Reshaping a minibinder against a phage tail assembly protein

Our target was a phage tail assembly protein from Acetobacteraceae: MMSQTNAQALPPRATLLDDGTVEYALSRPVTIDGLNESLTVLKFREPTAGDLIDAGATGASGAQGLALLASVTGNKSLLGEKLLRALPARDFLAAQKVVAYFFNDGLPTGQ

Our starting binder had 69 residues: SRRRLSRREYAEMLRDAERYADRLEREYERIRRDGSGDGDRIRARALKRILNTFRFIIEQLRPALAADQ

In silico complex, binder last:
Amino acid sequence: MMSQTNAQALPPRATLLDDGTVEYALSRPVTIDGLNESLTVLKFREPTAGDLIDAGATGASGAQGLALLASVTGNKSLLGEKLLRALPARDFLAAQKVVAYFFNDGLPTGQ
Amino acid sequence: SRRRLSRREYAEMLRDAERYADRLEREYERIRRDGSGDGDRIRARALKRILNTFRFIIEQLRPALAADQ
């Protein structure tokens, strides 16, 4: 059932959906200069080995974290990456916790 | 909205990030020590990448908090 693995794996504002994806509501909207649109939610699909491999081919650790997030949330375009770079730090860290959730499934208790 | 975080909010975010990074490191080490097979290798790789991302952000947060000194 929900919330059975390591009880606090998903951060606040994150919701596990019936199809196994996760939606994370940003702490505030993020916009692009000159566009009348804003990003208010990140939608996560289950990560693949390819997502990890592709992210590992980028530069420093910060760039790899961004690349992984961009891949899993469907924001790999130049615009998508600009939006992710504009995230509040708290939302960026929370988004990384969502990705970790997918890899923490089935972890032994013991915290 | 939140154009700037207060010192208390920065400290809370830093503390939370440090605690989460510690949890990730413990799990990574457990898998490295006890794990086997491709699934555990993939899982360990993923956790290590996320851990390194947290450590990078933590290094950015510390100077911001210290600048309020």

The site was largely helical, with a nonpolar surface formed by target Leu52, Phe92, Leu93, Val99, Ala100 and Phe103. The binder's second helix covered it with Ala46, Ile50, Thr53, Phe54 and Ile57, while its first helix contributed Met13, Asp16 and Tyr20. Nothing was assayed, so every structure and effect on binding here is a model's prediction. Each mutant was built on the best design so far, which I'll call the template.

Let's begin with L24Y and F54Y, which left the template the better predicted binder by far. Binder Leu24 had only grazed target Ala100, but Phe54 had rested against target Leu93, Gln96 and Lys97. An added hydroxyl may have been unwelcome there, though the mutant could not be placed reliably.

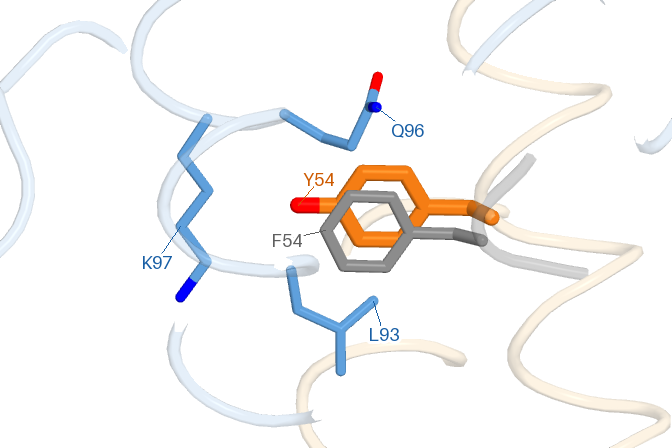
F54Y beside target Leu93, Gln96 and Lys97, with the old side chain gray, the new one orange and target residues blue. Only one of the repeated predictions is pictured each time, with dashes for its possible hydrogen bonds; the text follows the consensus of the predictions, so the two can differ.

Under R2E, E9Q and R30D, the modelled interface became much weaker. Of these binder residues, only Glu9 had even brushed the target, at Arg90, so contacts did not explain it. The net charge became more negative, and no dependable pose emerged.

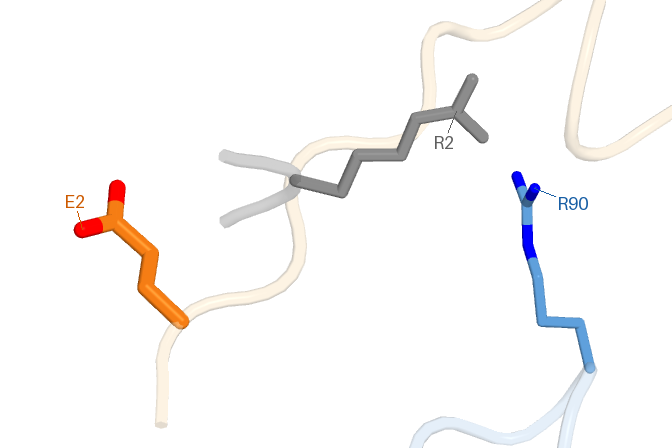
R2E, with the mutant laid onto the template's pose, and target Arg90.

Predicted affinity for the Y20Q and F54L mutant fell sharply. Both binder rings had leaned on target Lys97, and without them the placement was uncertain. Smaller side chains probably covered the lysine's long hydrocarbon stem less well.

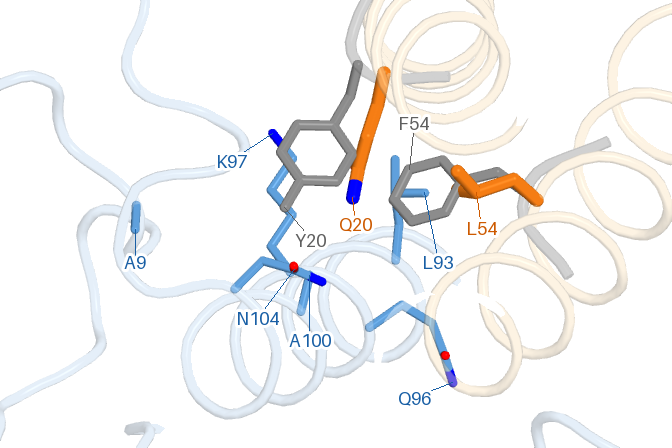
Y20Q and F54L with target Leu93, Gln96, Lys97 and Ala100.

With M13I, I42F and L47I, the template was roughly matched as a predicted binder, and it stayed in place. Binder Ile13 kept target Arg90 but lost Ala89 and Leu93. Meanwhile, binder Phe42 settled onto target Ala49 and Leu52, and Ile47 onto target Phe103, so gains and losses may have cancelled.

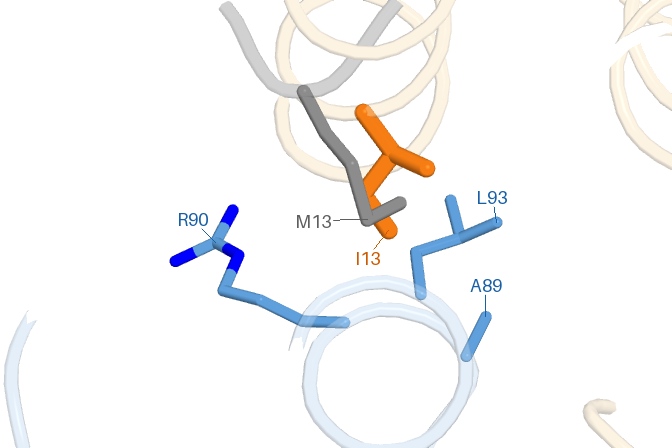
M13I with target Ala89, Arg90 and Leu93.

Under Y20F, A46F and R49A, the computed interface became weaker, with no clear pose. Binder Ala46 had sat against target Leu52 and Phe103, perhaps leaving no room for a ring. Alanine also could not supply binder Arg49's hydrogen bond to target Gln64.

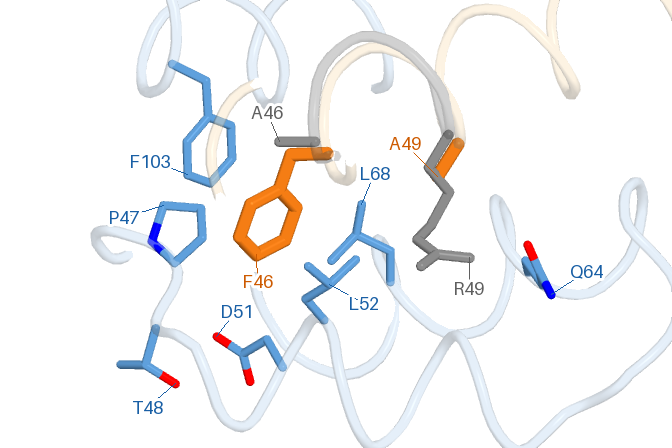
A46F and R49A with target Leu52, Gln64, Leu68 and Phe103.

Predicted affinity for the G37S, I42F and A46G mutant rose sharply, and it became the template. Where binder Ile42 had made only glancing contact, Phe42 lay against target Thr48, Ala49, Leu52 and Phe103. Binder Gly46 hardly met the target, yet its neighbours Arg45 and Leu47 now packed against target Leu52 and Phe103, respectively. Ser37, in a binder loop, made no lasting contact. Perhaps losing a methyl let the helix nestle closer while the ring covered the nonpolar patch, but no mutation was tested alone.

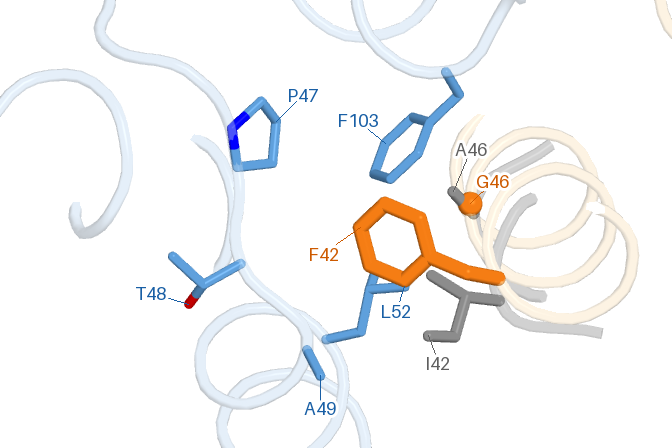
I42F and A46G with target Thr48, Ala49, Leu52 and Phe103.

Against M13T, I50S and N52Q, this new template was much the better predicted binder. Binder Ile50 had spanned target Gln96, Val99 and Ala100, whereas serine reached only Ala100. Binder Thr13 merely skimmed target Arg90 and Leu93. Both mutations gave up hydrophobic bulk, the likely cost.

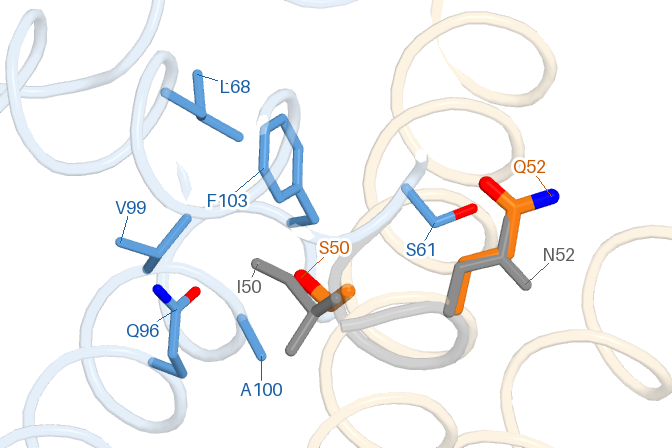
I50S and N52Q with target Ser61, Gln96, Val99 and Ala100.

Under L5W, R43L and R49N, the predicted interface became far weaker. Binder Leu43 kept target Phe103 but lost the arginine's salt bridge to target Asp105, and binder Asn49 kept target Leu68 but lost Gln64. New packing of binder Trp5 against target Arg90 apparently could not compensate.

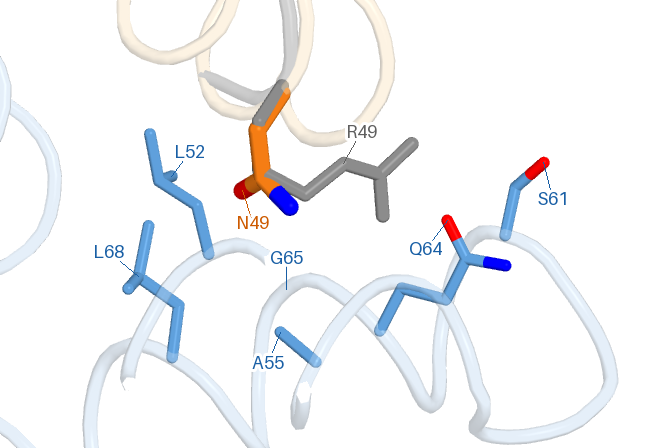
R49N with target Leu52, Gln64 and Leu68.

Predicted affinity for the R3Q, G46Y and I50N mutant dropped steeply, and its pose was unresolved. I suspect tyrosine crowded target Leu52 and Phe103, while asparagine brought a polar amide to the nonpolar target Val99 and Ala100.

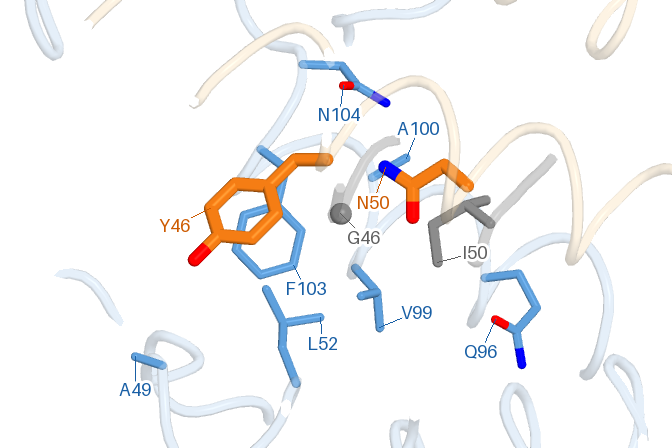
G46Y and I50N with target Leu52, Val99, Ala100 and Phe103.

After Y20E, R49Q and T53S, the template remained far ahead in predicted binding. Binder Glu20 still touched target Lys97, but no salt bridge appeared. Binder Gln49 traded target Gln64 and Leu68 for a hydrogen bond to the backbone of target Leu52. Binder Ser53, lacking threonine's methyl, scarcely reached target Gly65, Phe92 and Gln96, suggesting that this small group had filled useful space.

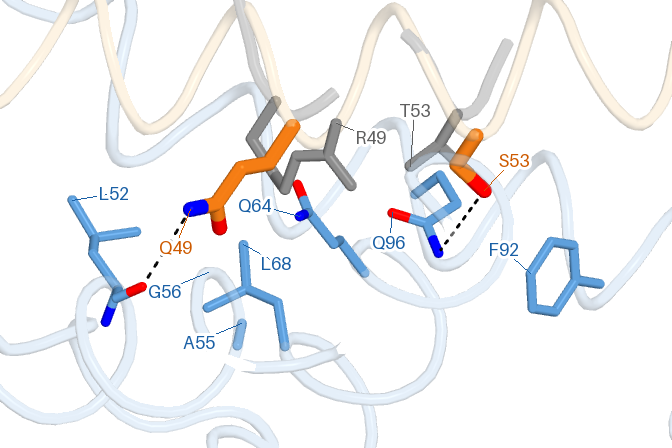
R49Q and T53S with target Leu52, Gln64, Phe92 and Gln96.

Under L47M, R49Y and I50S, the modelled interface weakened greatly. No trustworthy pose was left to inspect, but serine again removed the branched binder side chain that had covered target Val99 and Ala100, a plausible contributor.

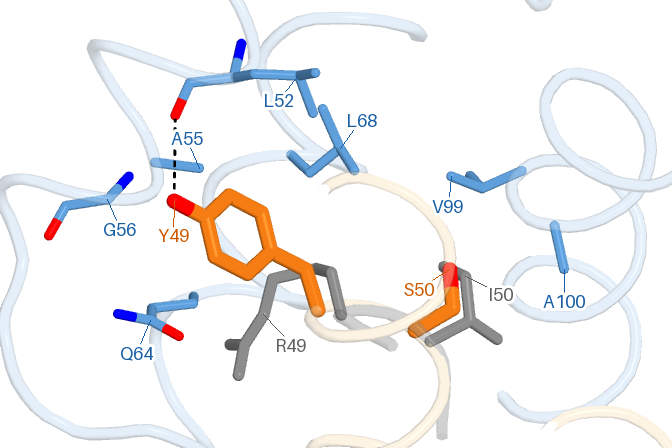
R49Y and I50S with target Gln64, Leu68, Val99 and Ala100.

Predicted affinity for the Y20F and F42A mutant went far down. Binder Phe20 kept target Lys97 and added Ala100. Binder Ala42, however, lost target Thr48 and Ala49 and only brushed Leu52 and Phe103, which made the missing ring the likelier cause.

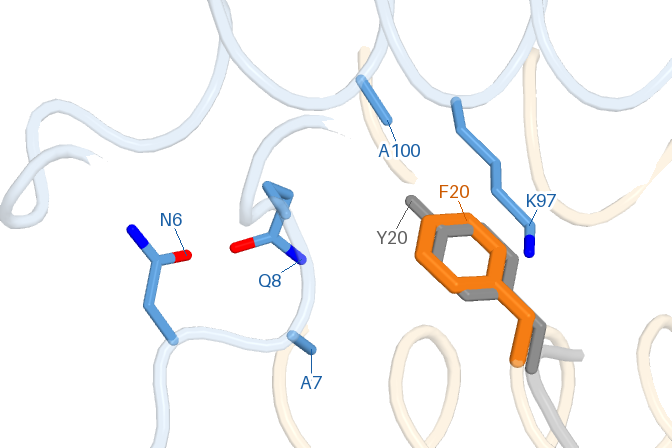
Y20F with target Lys97 and Ala100.

F56T and I57W left the template much the better predicted binder. Binder Phe56 had lain over target Gly62, and Ile57 against target Phe92 and Leu93. Threonine may have been too small and tryptophan too large, though the mutant had no reliable placement to confirm this.

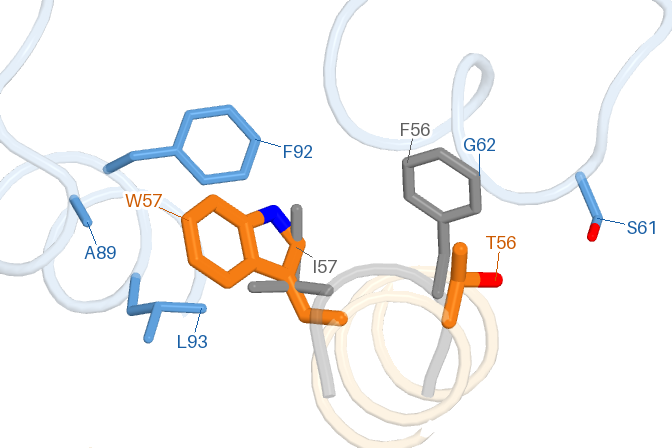
F56T and I57W with target Gly62, Phe92 and Leu93.

Under Y20R, E27G and L47M, the computed interface became much weaker and the pose uncertain. Arginine put a positive charge where the binder had met target Lys97, and glycine may have loosened the binder's first helix.

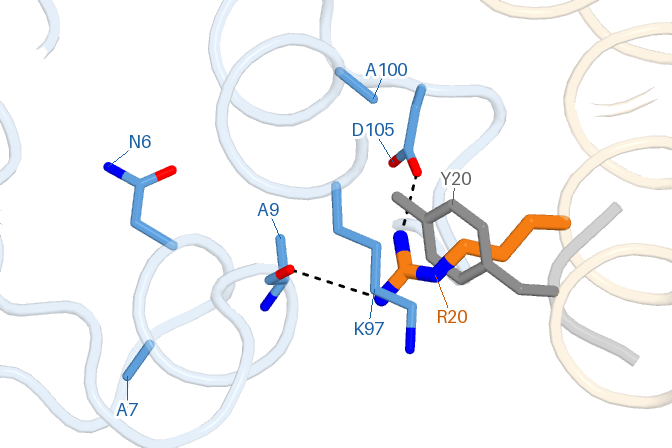
Y20R with target Lys97, Ala100 and Asp105.

Predicted affinity for the E27R, L47Y and I57R mutant went down despite new hydrogen bonds. Binder Arg27 bonded to target Gln8, and Tyr47 to target Asn104 and the Phe103 backbone. But binder Arg49 lost its bond to target Gln64, and Arg57 laid a charged side chain on target Phe92 and Leu93, where shedding water was probably costly.

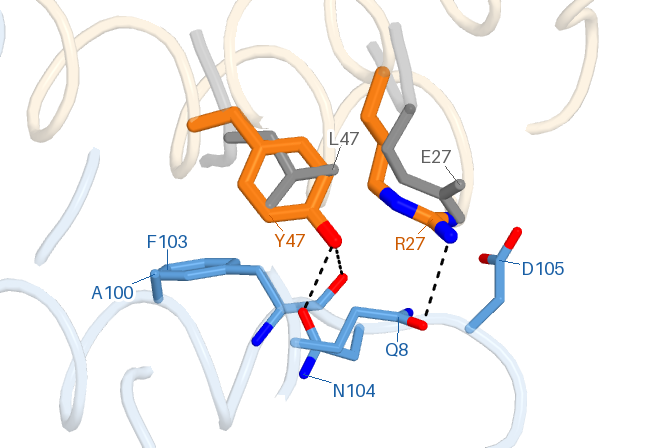
L47Y and E27R with target Gln8, Phe103 and Asn104.

Against R3Y, R49L and F54E, the template was predicted to bind far better. Binder Leu49 packed against target Leu52 and Gln64, but Glu54 lost target Lys97 and only grazed Leu93 and Gln96. Replacing a packed ring with a carboxylate seemed the main liability.

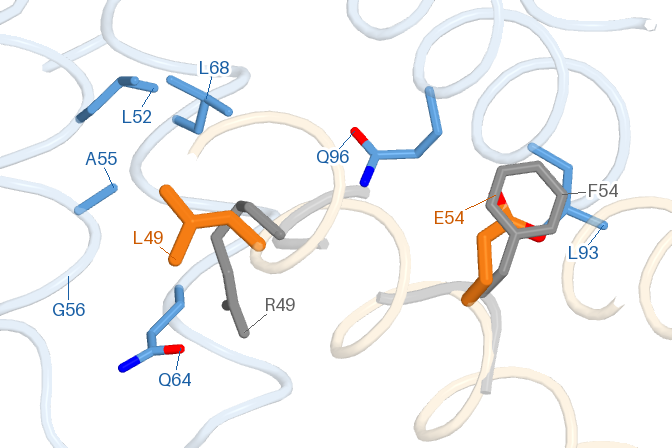
R49L and F54E with target Leu52, Gln64, Leu93 and Gln96.

Under R3W, I50F and T53N, the modelled interface became far weaker, with no settled pose. Binder Ile50 and Thr53 had both fitted against target Gln96, and a ring and an amide may have overfilled that space.

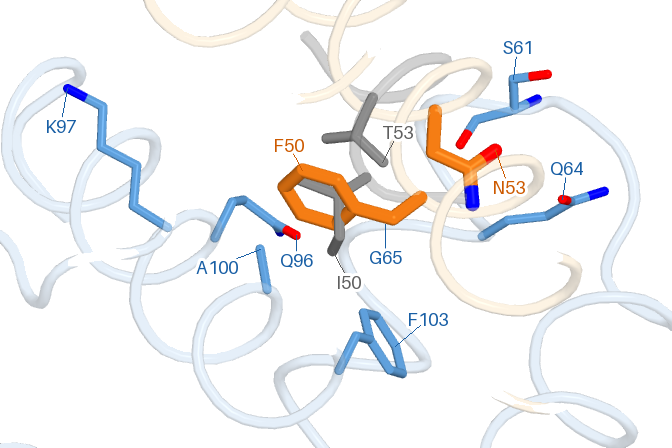
I50F and T53N with target Gly65, Gln96 and Ala100.

Predicted affinity for the Y20E, E27N and G46F mutant fell a long way. Like the earlier mutants with a ring at binder position 46, it could not be placed with confidence, consistent with crowding at target Leu52 and Phe103. It also lacked the binder's Tyr20 ring.

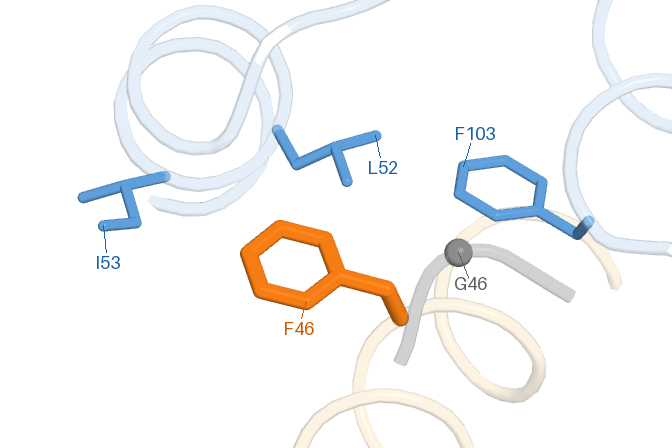
G46F with target Leu52, Ile53 and Phe103.

With E27K and R49I, the template was outperformed as a predicted binder, and both mutations were kept. Binder Lys27 rested against target Asn104, which glutamate had hardly reached. Binder Ile49 gave up the hydrogen bond to target Gln64 but still packed against Gln64 and Leu68. A compact hydrocarbon may have done that job without the cost of confining a flexible, charged arginine, though either mutation could account for the gain.

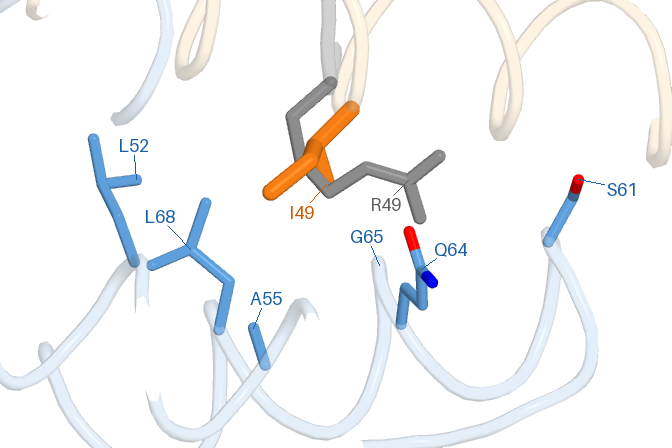
R49I with target Leu52, Gln64 and Leu68.

That mutant was the best overall, and was predicted to bind far better than the start. It carried E27K, G37S, I42F, A46G and R49I: SRRRLSRREYAEMLRDAERYADRLERKYERIRRDGSSDGDRFRARGLKIILNTFRFIIEQLRPALAADQ

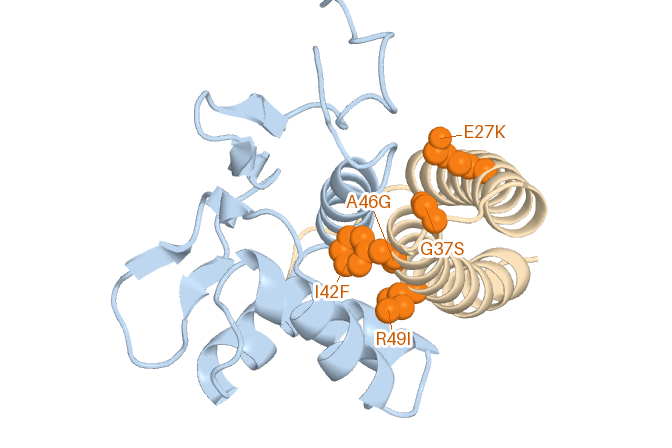
The final complex, with the target pale blue, the binder pale orange and side chains that differ from the start as orange spheres.

So what did this target want? The predictions favored a largely nonpolar face on the binder's second helix: a ring at 42 over target Ala49, Leu52 and Phe103, a tiny residue at 46, and Leu47, Ile49, Ile50, Thr53, Phe54, Phe56 and Ile57 following on, with Arg43 near target Asp105. On the binder's first helix, they favored Met13 against target Leu93, Asp16 and Tyr20 around target Lys97, and Lys27 beside target Asn104.

They disfavored binders with a ring at 46, a small residue at 42, or polar replacements at 50, 54 and 57, and extra hydrogen bonds did not guarantee a gain. Because the mutations always came in groups, each of these preferences remains an inference, but together they pointed to nonpolar side chains sized closely to the target's surface.